# Mutating a nanobody against a Pseudomonas RelE/ParE family toxin

The target is a type II toxin-antitoxin system RelE/ParE family toxin from Pseudomonas.

Target sequence: MKVRFRPEAELELTEARDWYAACAPGLGREFLRALDTCLEGVLLYPQAHPLVHGEVRRALFRQFPYSLTFRIETDGILVISCRHYRQKPISRA

Starting nanobody, numbered sequentially along the chain: ELQLVESGGGLVQAGGSLTVSCAASGFKFSFWTMGWSRQAPGKERELVAYIDPDGTATYEDTVKGRFTISRDNAKNTLYLQMNSLKPEDTAMYYCARLYSTILSGPYWGQGTQVTVSG

Predicted structure:
Amino acid sequence: MKVRFRPEAELELTEARDWYAACAPGLGREFLRALDTCLEGVLLYPQAHPLVHGEVRRALFRQFPYSLTFRIETDGILVISCRHYRQKPISRA
Amino acid sequence: ELQLVESGGGLVQAGGSLTVSCAASGFKFSFWTMGWSRQAPGKERELVAYIDPDGTATYEDTVKGRFTISRDNAKNTLYLQMNSLKPEDTAMYYCARLYSTILSGPYWGQGTQVTVSG
Repeated sequence: MKVRFRPEAELELTEARDWYAACAPGLGREFLRALDTCLEGVLLYPQAHPLVHGEVRRALFRQFPYSLTFRIETDGILVISCRHYRQKPISRA
Repeated sequence: ELQLVESGGGLVQAGGSLTVSCAASGFKFSFWTMGWSRQAPGKERELVAYIDPDGTATYEDTVKGRFTISRDNAKNTLYLQMNSLKPEDTAMYYCARLYSTILSGPYWGQGTQVTVSG
């Protein structure tokens, strides 16, 4: 099983990490730890996460107002987006 | 708890060889792309090689052909074999769990120093 990220998701995560790092020392690292916790849940029970459109599922961060969207693939998980709750949902697959 | 522990660094003469290793624990090592970064004094940390879960390796141009990254998923260990070492390879070497080439995870060890004389 592999964990992969779409380029758009990589940029969204980097931007969120950088925004929190600018807010307080260490907060960007805390954001990435929350990402890891979220991904651990996705990897443990991928099909327990609700579908939001097509084959795309959504997982929520703890402690941060962000969510991931992802797709289950034959050999792993593809992370599609990382978005703040106040942003409009995107239909990217 | 997730830990990455680098070892195997040392002093070696130019043209020589050295292997560094990284012991990983606290996560499913076999699921993740892993990489080696290095930081020389006064320079930014740079990714020099990475290897995906299937064993496909990618190298920065300055080390290609001289360095070999490998992994042992049964031992949760990442390796970097460095051949034909040059003084400019002198750096602290860190292993990292990667989300991408632009975003590494928030965990790293103390690193292992490689010093190339000559």

Every structure and effect below comes from comparing computer predictions of the interface, and none is measured.

## 1. Pro106→Gly

Pro106→Gly, in the binder's CDR3 loop, is predicted to weaken binding greatly. In the starting design, the first parent, proline rests against the target's helical residues Arg29, Leu32 and Arg33, and its backbone hydrogen-bonds to Arg29. The mutant has no reliable binding pose, plausibly because glycine removes both the ring's packing surface and its restraint on the backbone.

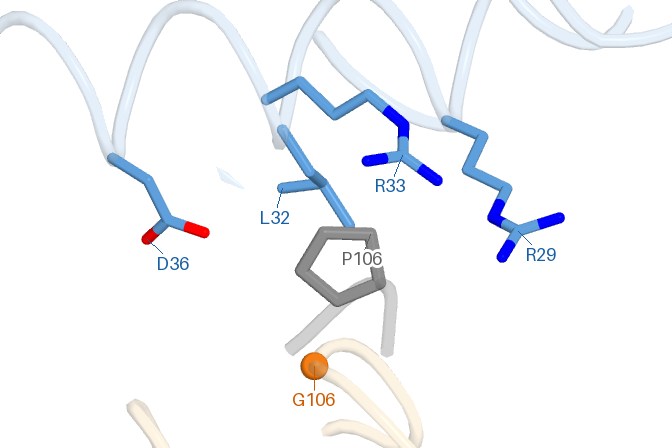
Pro106→Gly, overlaid on the parent's pose, with the old side chain gray, the new residue orange, and target Arg29, Leu32, Arg33 and Asp36 blue. In every panel, a dashed line is a polar contact in that particular model; a bond that most other predictions lack is treated as absent in the text.

## 2. Phe31→Tyr/Tyr107→Asp

Phe31→Tyr/Tyr107→Asp is favored by the calculation and becomes the parent. In CDR1, Tyr31 keeps phenylalanine's contacts with target Met1 and Leu43 and the backbone hydrogen bond to target Val3. In CDR3, Asp107 replaces packing against target Arg33 with a salt bridge, although it lies near the similarly charged target Asp36. Binder Trp32 also gains contact with target Leu39. Since the mutations arrive together, neither can take the credit alone.

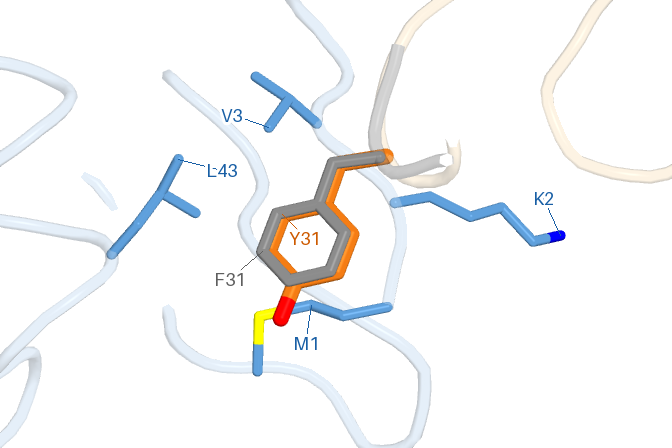
Phe31→Tyr beside target Met1, Lys2, Val3 and Leu43.

## 3. Trp32→Met

With Trp32→Met in CDR1, predicted binding is much weaker. The parent's tryptophan lies against target Val3 and Leu39, spanning a strand and a helix, whereas the mutant cannot be placed with confidence. Methionine is also hydrophobic, but its thin, flexible chain probably cannot replace a broad, rigid ring.

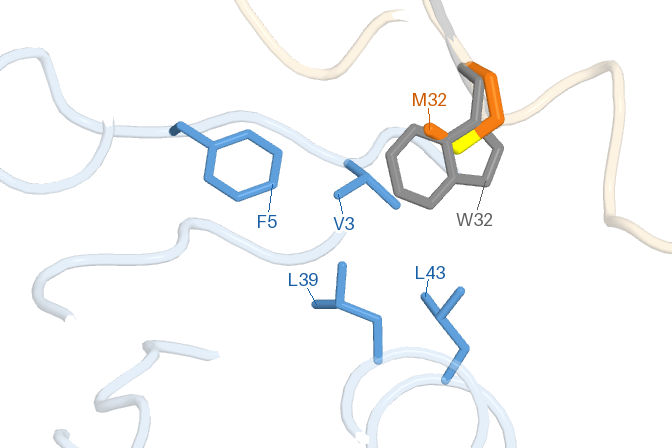
Trp32→Met, overlaid on the parent's pose, with target Val3, Phe5, Leu39 and Leu43.

## 4. Tyr31→Phe/Tyr99→Asp

The calculation strongly disfavors Tyr31→Phe/Tyr99→Asp and finds no dependable pose. Position 31 simply regains its starting residue, which makes the same contacts as tyrosine in the earlier complex. Suspicion therefore falls on CDR3, where Tyr99 nestles against target Phe5, Leu32 and Leu35 and hydrogen-bonds to target Asp36. Aspartate would put a negative charge among nonpolar groups and beside another acid, though this pair does not isolate that effect.

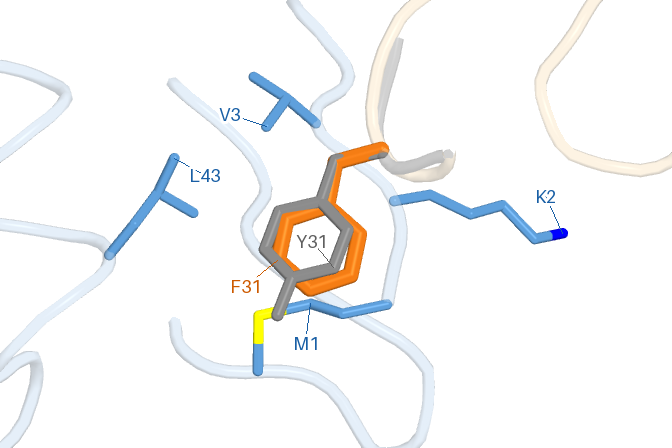
Tyr31→Phe, overlaid on the parent's pose, with target Met1, Lys2, Val3 and Leu43.

## 5. Trp32→Leu

Trp32→Leu is predicted to weaken binding sharply. Without tryptophan against target Val3 and Leu39, again no trustworthy complex emerges. Branched leucine fares like unbranched methionine, suggesting that this site needs size or aromatic shape as well as hydrophobicity.

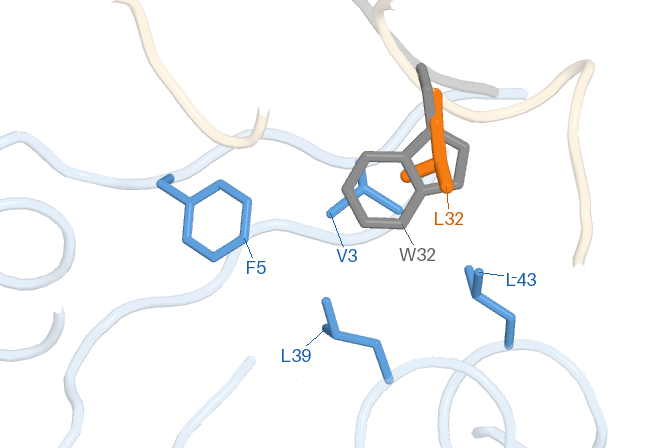
Trp32→Leu with target Val3, Phe5, Leu39 and Leu43.

## 6. Ser100→Gly

Predicted binding is stronger with Ser100→Gly in CDR3, and the mutation is carried forward. Serine sits against target Glu10, while glycine only grazes that residue and target Phe5. The gains appear next door: binder Thr101 now hydrogen-bonds to Glu10 through backbone and side chain, and binder Tyr99 reaches target Leu39. Removing the side chain may give the loop room or freedom to settle against the target.

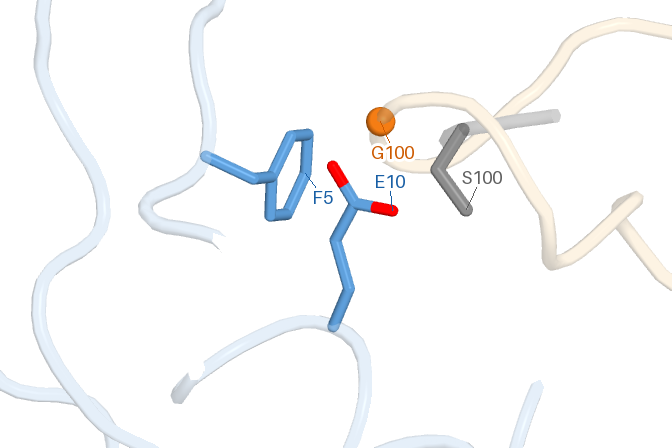
Ser100→Gly near target Phe5 and Glu10.

## 7. Tyr99→Leu

Tyr99→Leu is heavily disfavored by the calculation. Tyrosine touches target Phe5, Leu32, Leu35, Asp36 and Leu39 and hydrogen-bonds to Asp36; leucine retains only Phe5 and Leu35. Tyrosine seems suited to this mixed surface because its ring covers the nonpolar residues while its hydroxyl meets the acid.

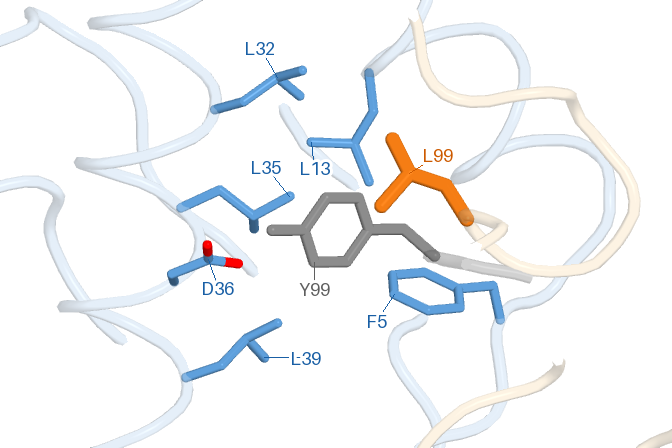
Tyr99→Leu among target Phe5, Leu13, Leu32, Leu35, Asp36 and Leu39.

## 8. Gly100→Lys

Gly100→Lys makes predicted binding far weaker. Glycine lightly brushes target Phe5 and Glu10, and although lysine could in principle pair with that glutamate, the mutant has no convincing pose. With glycine ahead of serine and lysine far behind, space or backbone flexibility appears to matter more here than complementary charge.

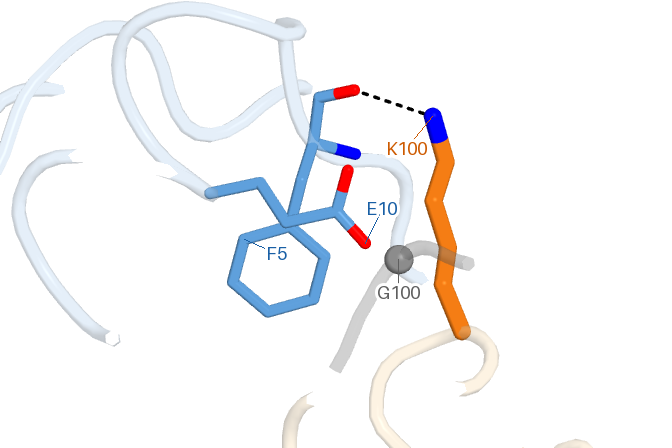
Gly100→Lys near target Phe5 and Glu10.

## 9. Ile102→Thr

Ile102→Thr in CDR3 is predicted to strengthen binding, and this mutant becomes the parent. Isoleucine merely leans on target Glu10, whereas threonine hydrogen-bonds to it through backbone and side chain. Threonine keeps the branched shape but offers a hydroxyl, probably a better partner for a carboxylate. Elsewhere, binder Leu103 gains contact with target Thr14, and binder Pro106 recovers its starting backbone bond to target Arg29.

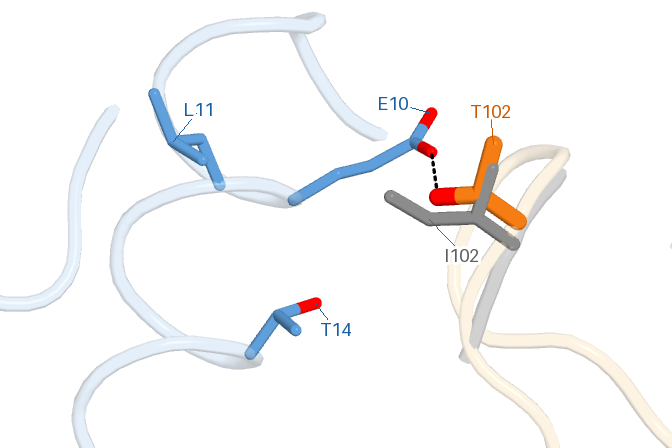
Ile102→Thr beside target Glu10, Leu11 and Thr14.

## 10. Asp107→Ser

Asp107→Ser leaves predicted binding essentially unchanged, so the parent stays. Serine makes no lasting target contact, giving up the salt bridge to target Arg33 but also escaping the like charge of target Asp36. These effects may cancel, or both may be small: a salt bridge in a model need not be a net gain.

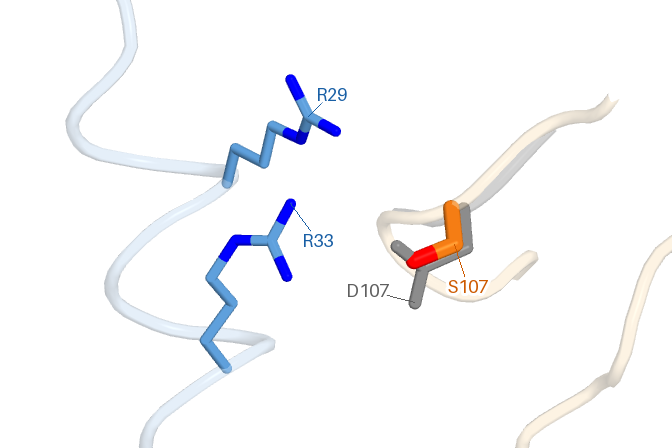
Asp107→Ser with target Arg29 and Arg33.

## 11. Ser104→Pro/Asp107→Tyr

The calculation is roughly indifferent to Ser104→Pro/Asp107→Tyr, and neither CDR3 mutation is kept. Proline, like serine, only skims target Leu32. Tyr107 trades the salt bridge with target Arg33 for packing and a hydrogen bond with target Asp36, while binder Pro106 loses its backbone bond to target Arg29. Both positions may be tolerant, although opposing effects could be hidden.

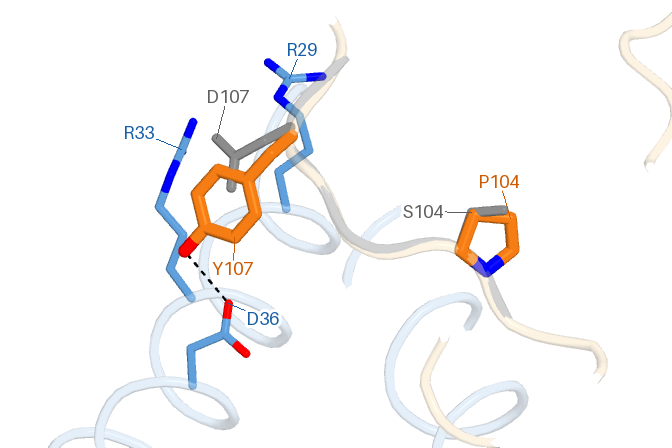
Ser104→Pro/Asp107→Tyr with target Arg29, Arg33 and Asp36.

## 12. Leu103→Gly/Pro106→Ala

Predicted binding is much weaker with Leu103→Gly/Pro106→Ala. In the parent, Leu103 covers target Leu13 and Thr14, and Pro106 covers target Arg29, Leu32 and Arg33. Those contacts vanish and the binder shifts: Gly103 hardly reaches target Glu10, while Ala106 and Ser104 form backbone hydrogen bonds to target Arg17.

The disruption spreads. Binder Tyr99 loses its bond to target Asp36, and Asp54 in CDR2 loses packing with target Lys2 and a salt bridge to target Arg4. The replaced side chains probably help seat the loop, but their shares cannot be separated here.

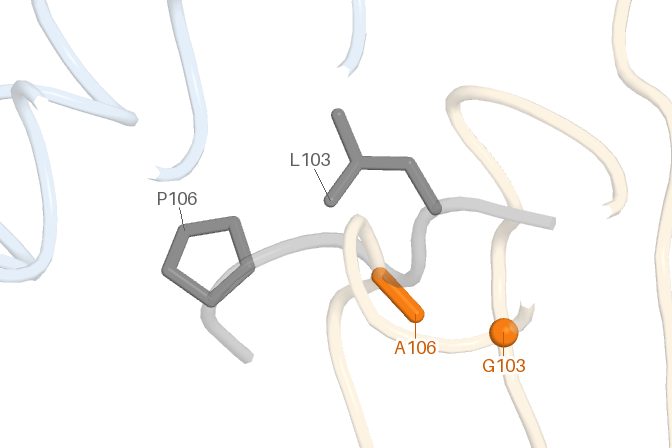
Leu103→Gly/Pro106→Ala, with the parent overlaid on the new pose and no target residue near enough to draw.

## 13. Pro106→Ala/Asp107→Tyr

Pro106→Ala/Asp107→Tyr is predicted to weaken binding. Neither new residue holds a steady contact, so their grip around target Arg29, Leu32 and Arg33 is gone. New contacts, including binder Ser104 against target Glu10 and Thr14, apparently do not compensate. Since Tyr107 is tolerated in mutant 11, losing proline is the likelier cause, though that remains an inference.

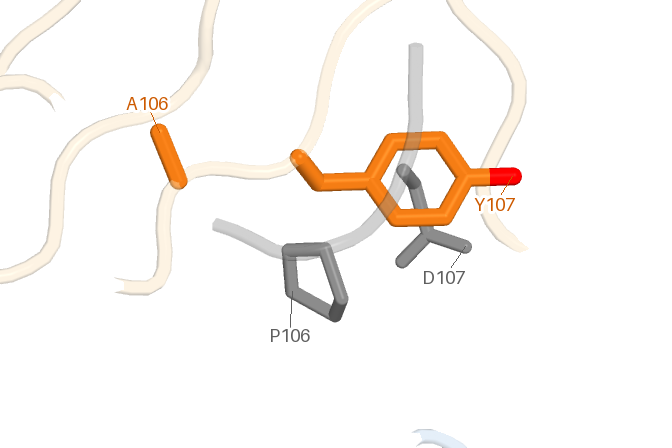
Pro106→Ala/Asp107→Tyr, with the parent overlaid on the new pose and no target residue within drawing range.

## 14. Tyr99→Leu

Tyr99→Leu, now in the parent carrying Thr102, is again strongly disfavored by the calculation. Leucine touches target Phe5 and Leu13 but abandons Leu32, Leu35, Asp36 and Leu39. Binder Thr102 loses its backbone bond to target Glu10 and binder Leu103 loses its packing, although binder Glu1 gains a salt bridge to target Arg33. Tyrosine thus seems to position the neighboring loop as well as supply its own contacts.

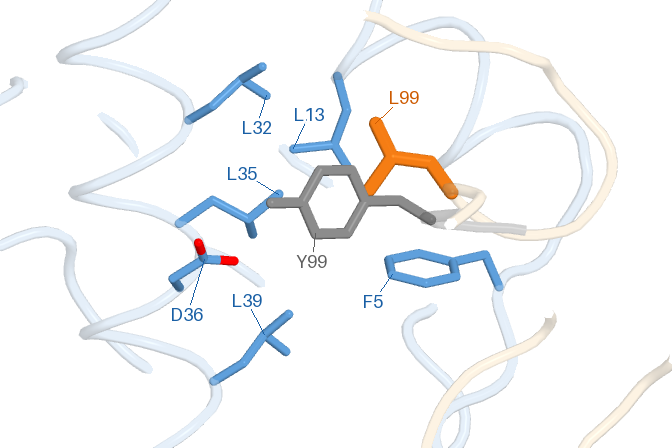
Tyr99→Leu with target Phe5, Leu13, Leu32, Leu35, Asp36 and Leu39.

## 15. Leu103→Gly

Leu103→Gly alone is predicted to weaken binding severely. Glycine offers nothing in place of leucine's packing against target Leu13 and Thr14. Other links lapse too, including those from binder Asp54 to target Arg4 and from the backbone of binder Pro106 to target Arg29. Leucine probably anchors CDR3 on this helical, largely nonpolar patch.

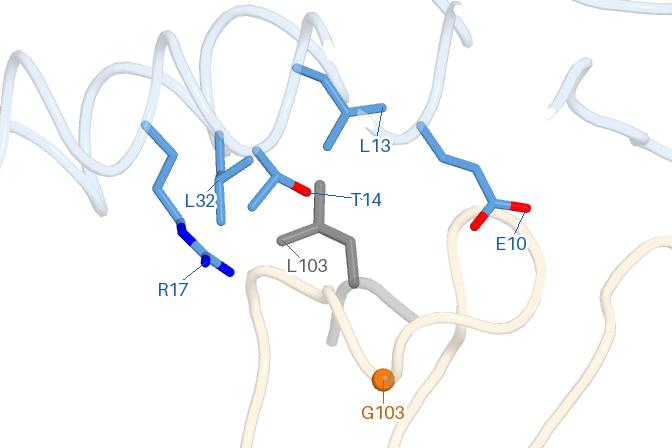
Leu103→Gly with target Glu10, Leu13, Thr14, Arg17 and Leu32.

## 16. Pro106→Gln

With Pro106→Gln, predicted binding is far weaker. Glutamine still touches target Arg29 but loses the backbone bond to it and the packing against target Leu32 and Arg33. Binder Asp107 also loses its salt bridge to Arg33. As both glycine and the larger glutamine fare poorly, proline's compact, rigid ring is probably what matters.

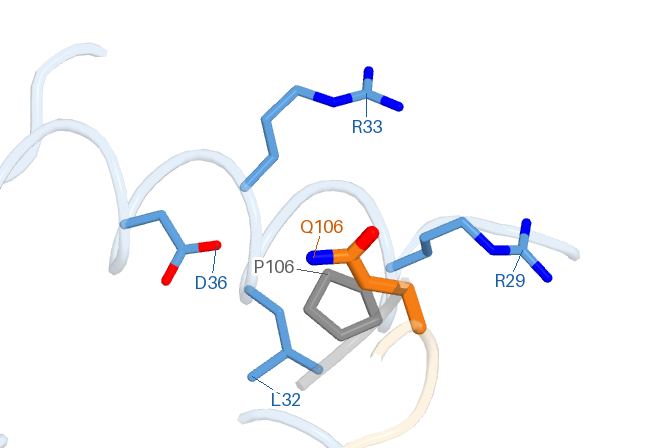
Pro106→Gln with target Arg29, Leu32, Arg33 and Asp36.

## The best design and what the predictions favor

Mutant 9 is the best overall, carrying Phe31→Tyr/Ser100→Gly/Ile102→Thr/Tyr107→Asp. Its interface is confidently modelled, and its predicted binding is much stronger than the starting design's.

Final sequence: ELQLVESGGGLVQAGGSLTVSCAASGFKFSYWTMGWSRQAPGKERELVAYIDPDGTATYEDTVKGRFTISRDNAKNTLYLQMNSLKPEDTAMYYCARLYGTTLSGPDWGQGTQVTVSG

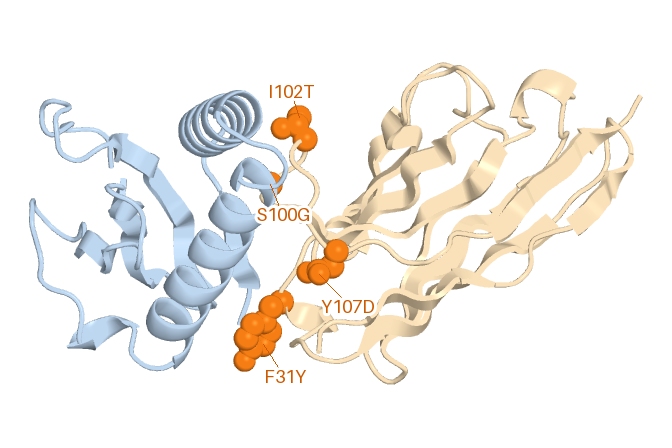
The final complex, with the target pale blue, the binder pale orange and side chains that differ from the start as orange spheres.

The predictions favor a binder anchored by well-fitted rings and nonpolar side chains. Binder Trp32 spreads over target Val3, Phe5 and Leu39, and binder Tyr99 fills the adjoining hydrophobic patch while hydrogen-bonding to target Asp36. Binder Leu103 covers target Leu13 and Thr14, and binder Pro106 fits against target Arg29, Leu32 and Arg33.

Around target Glu10, they favor glycine at binder position 100 and hydrogen-bond donors, here threonines, at 101 and 102. The best model also pairs binder Tyr31's backbone with target Val3, binder Asp54 with target Lys2 and Arg4, and binder Arg97 with target Asp36, though no mutant isolates these contributions. Binder position 107, and perhaps 104, allows variation.

The changes to avoid, by these predictions, are smaller nonaromatic residues at binder positions 32 and 99, a long charged side chain at 100, stripping the side chain from 103, and replacing the proline at 106.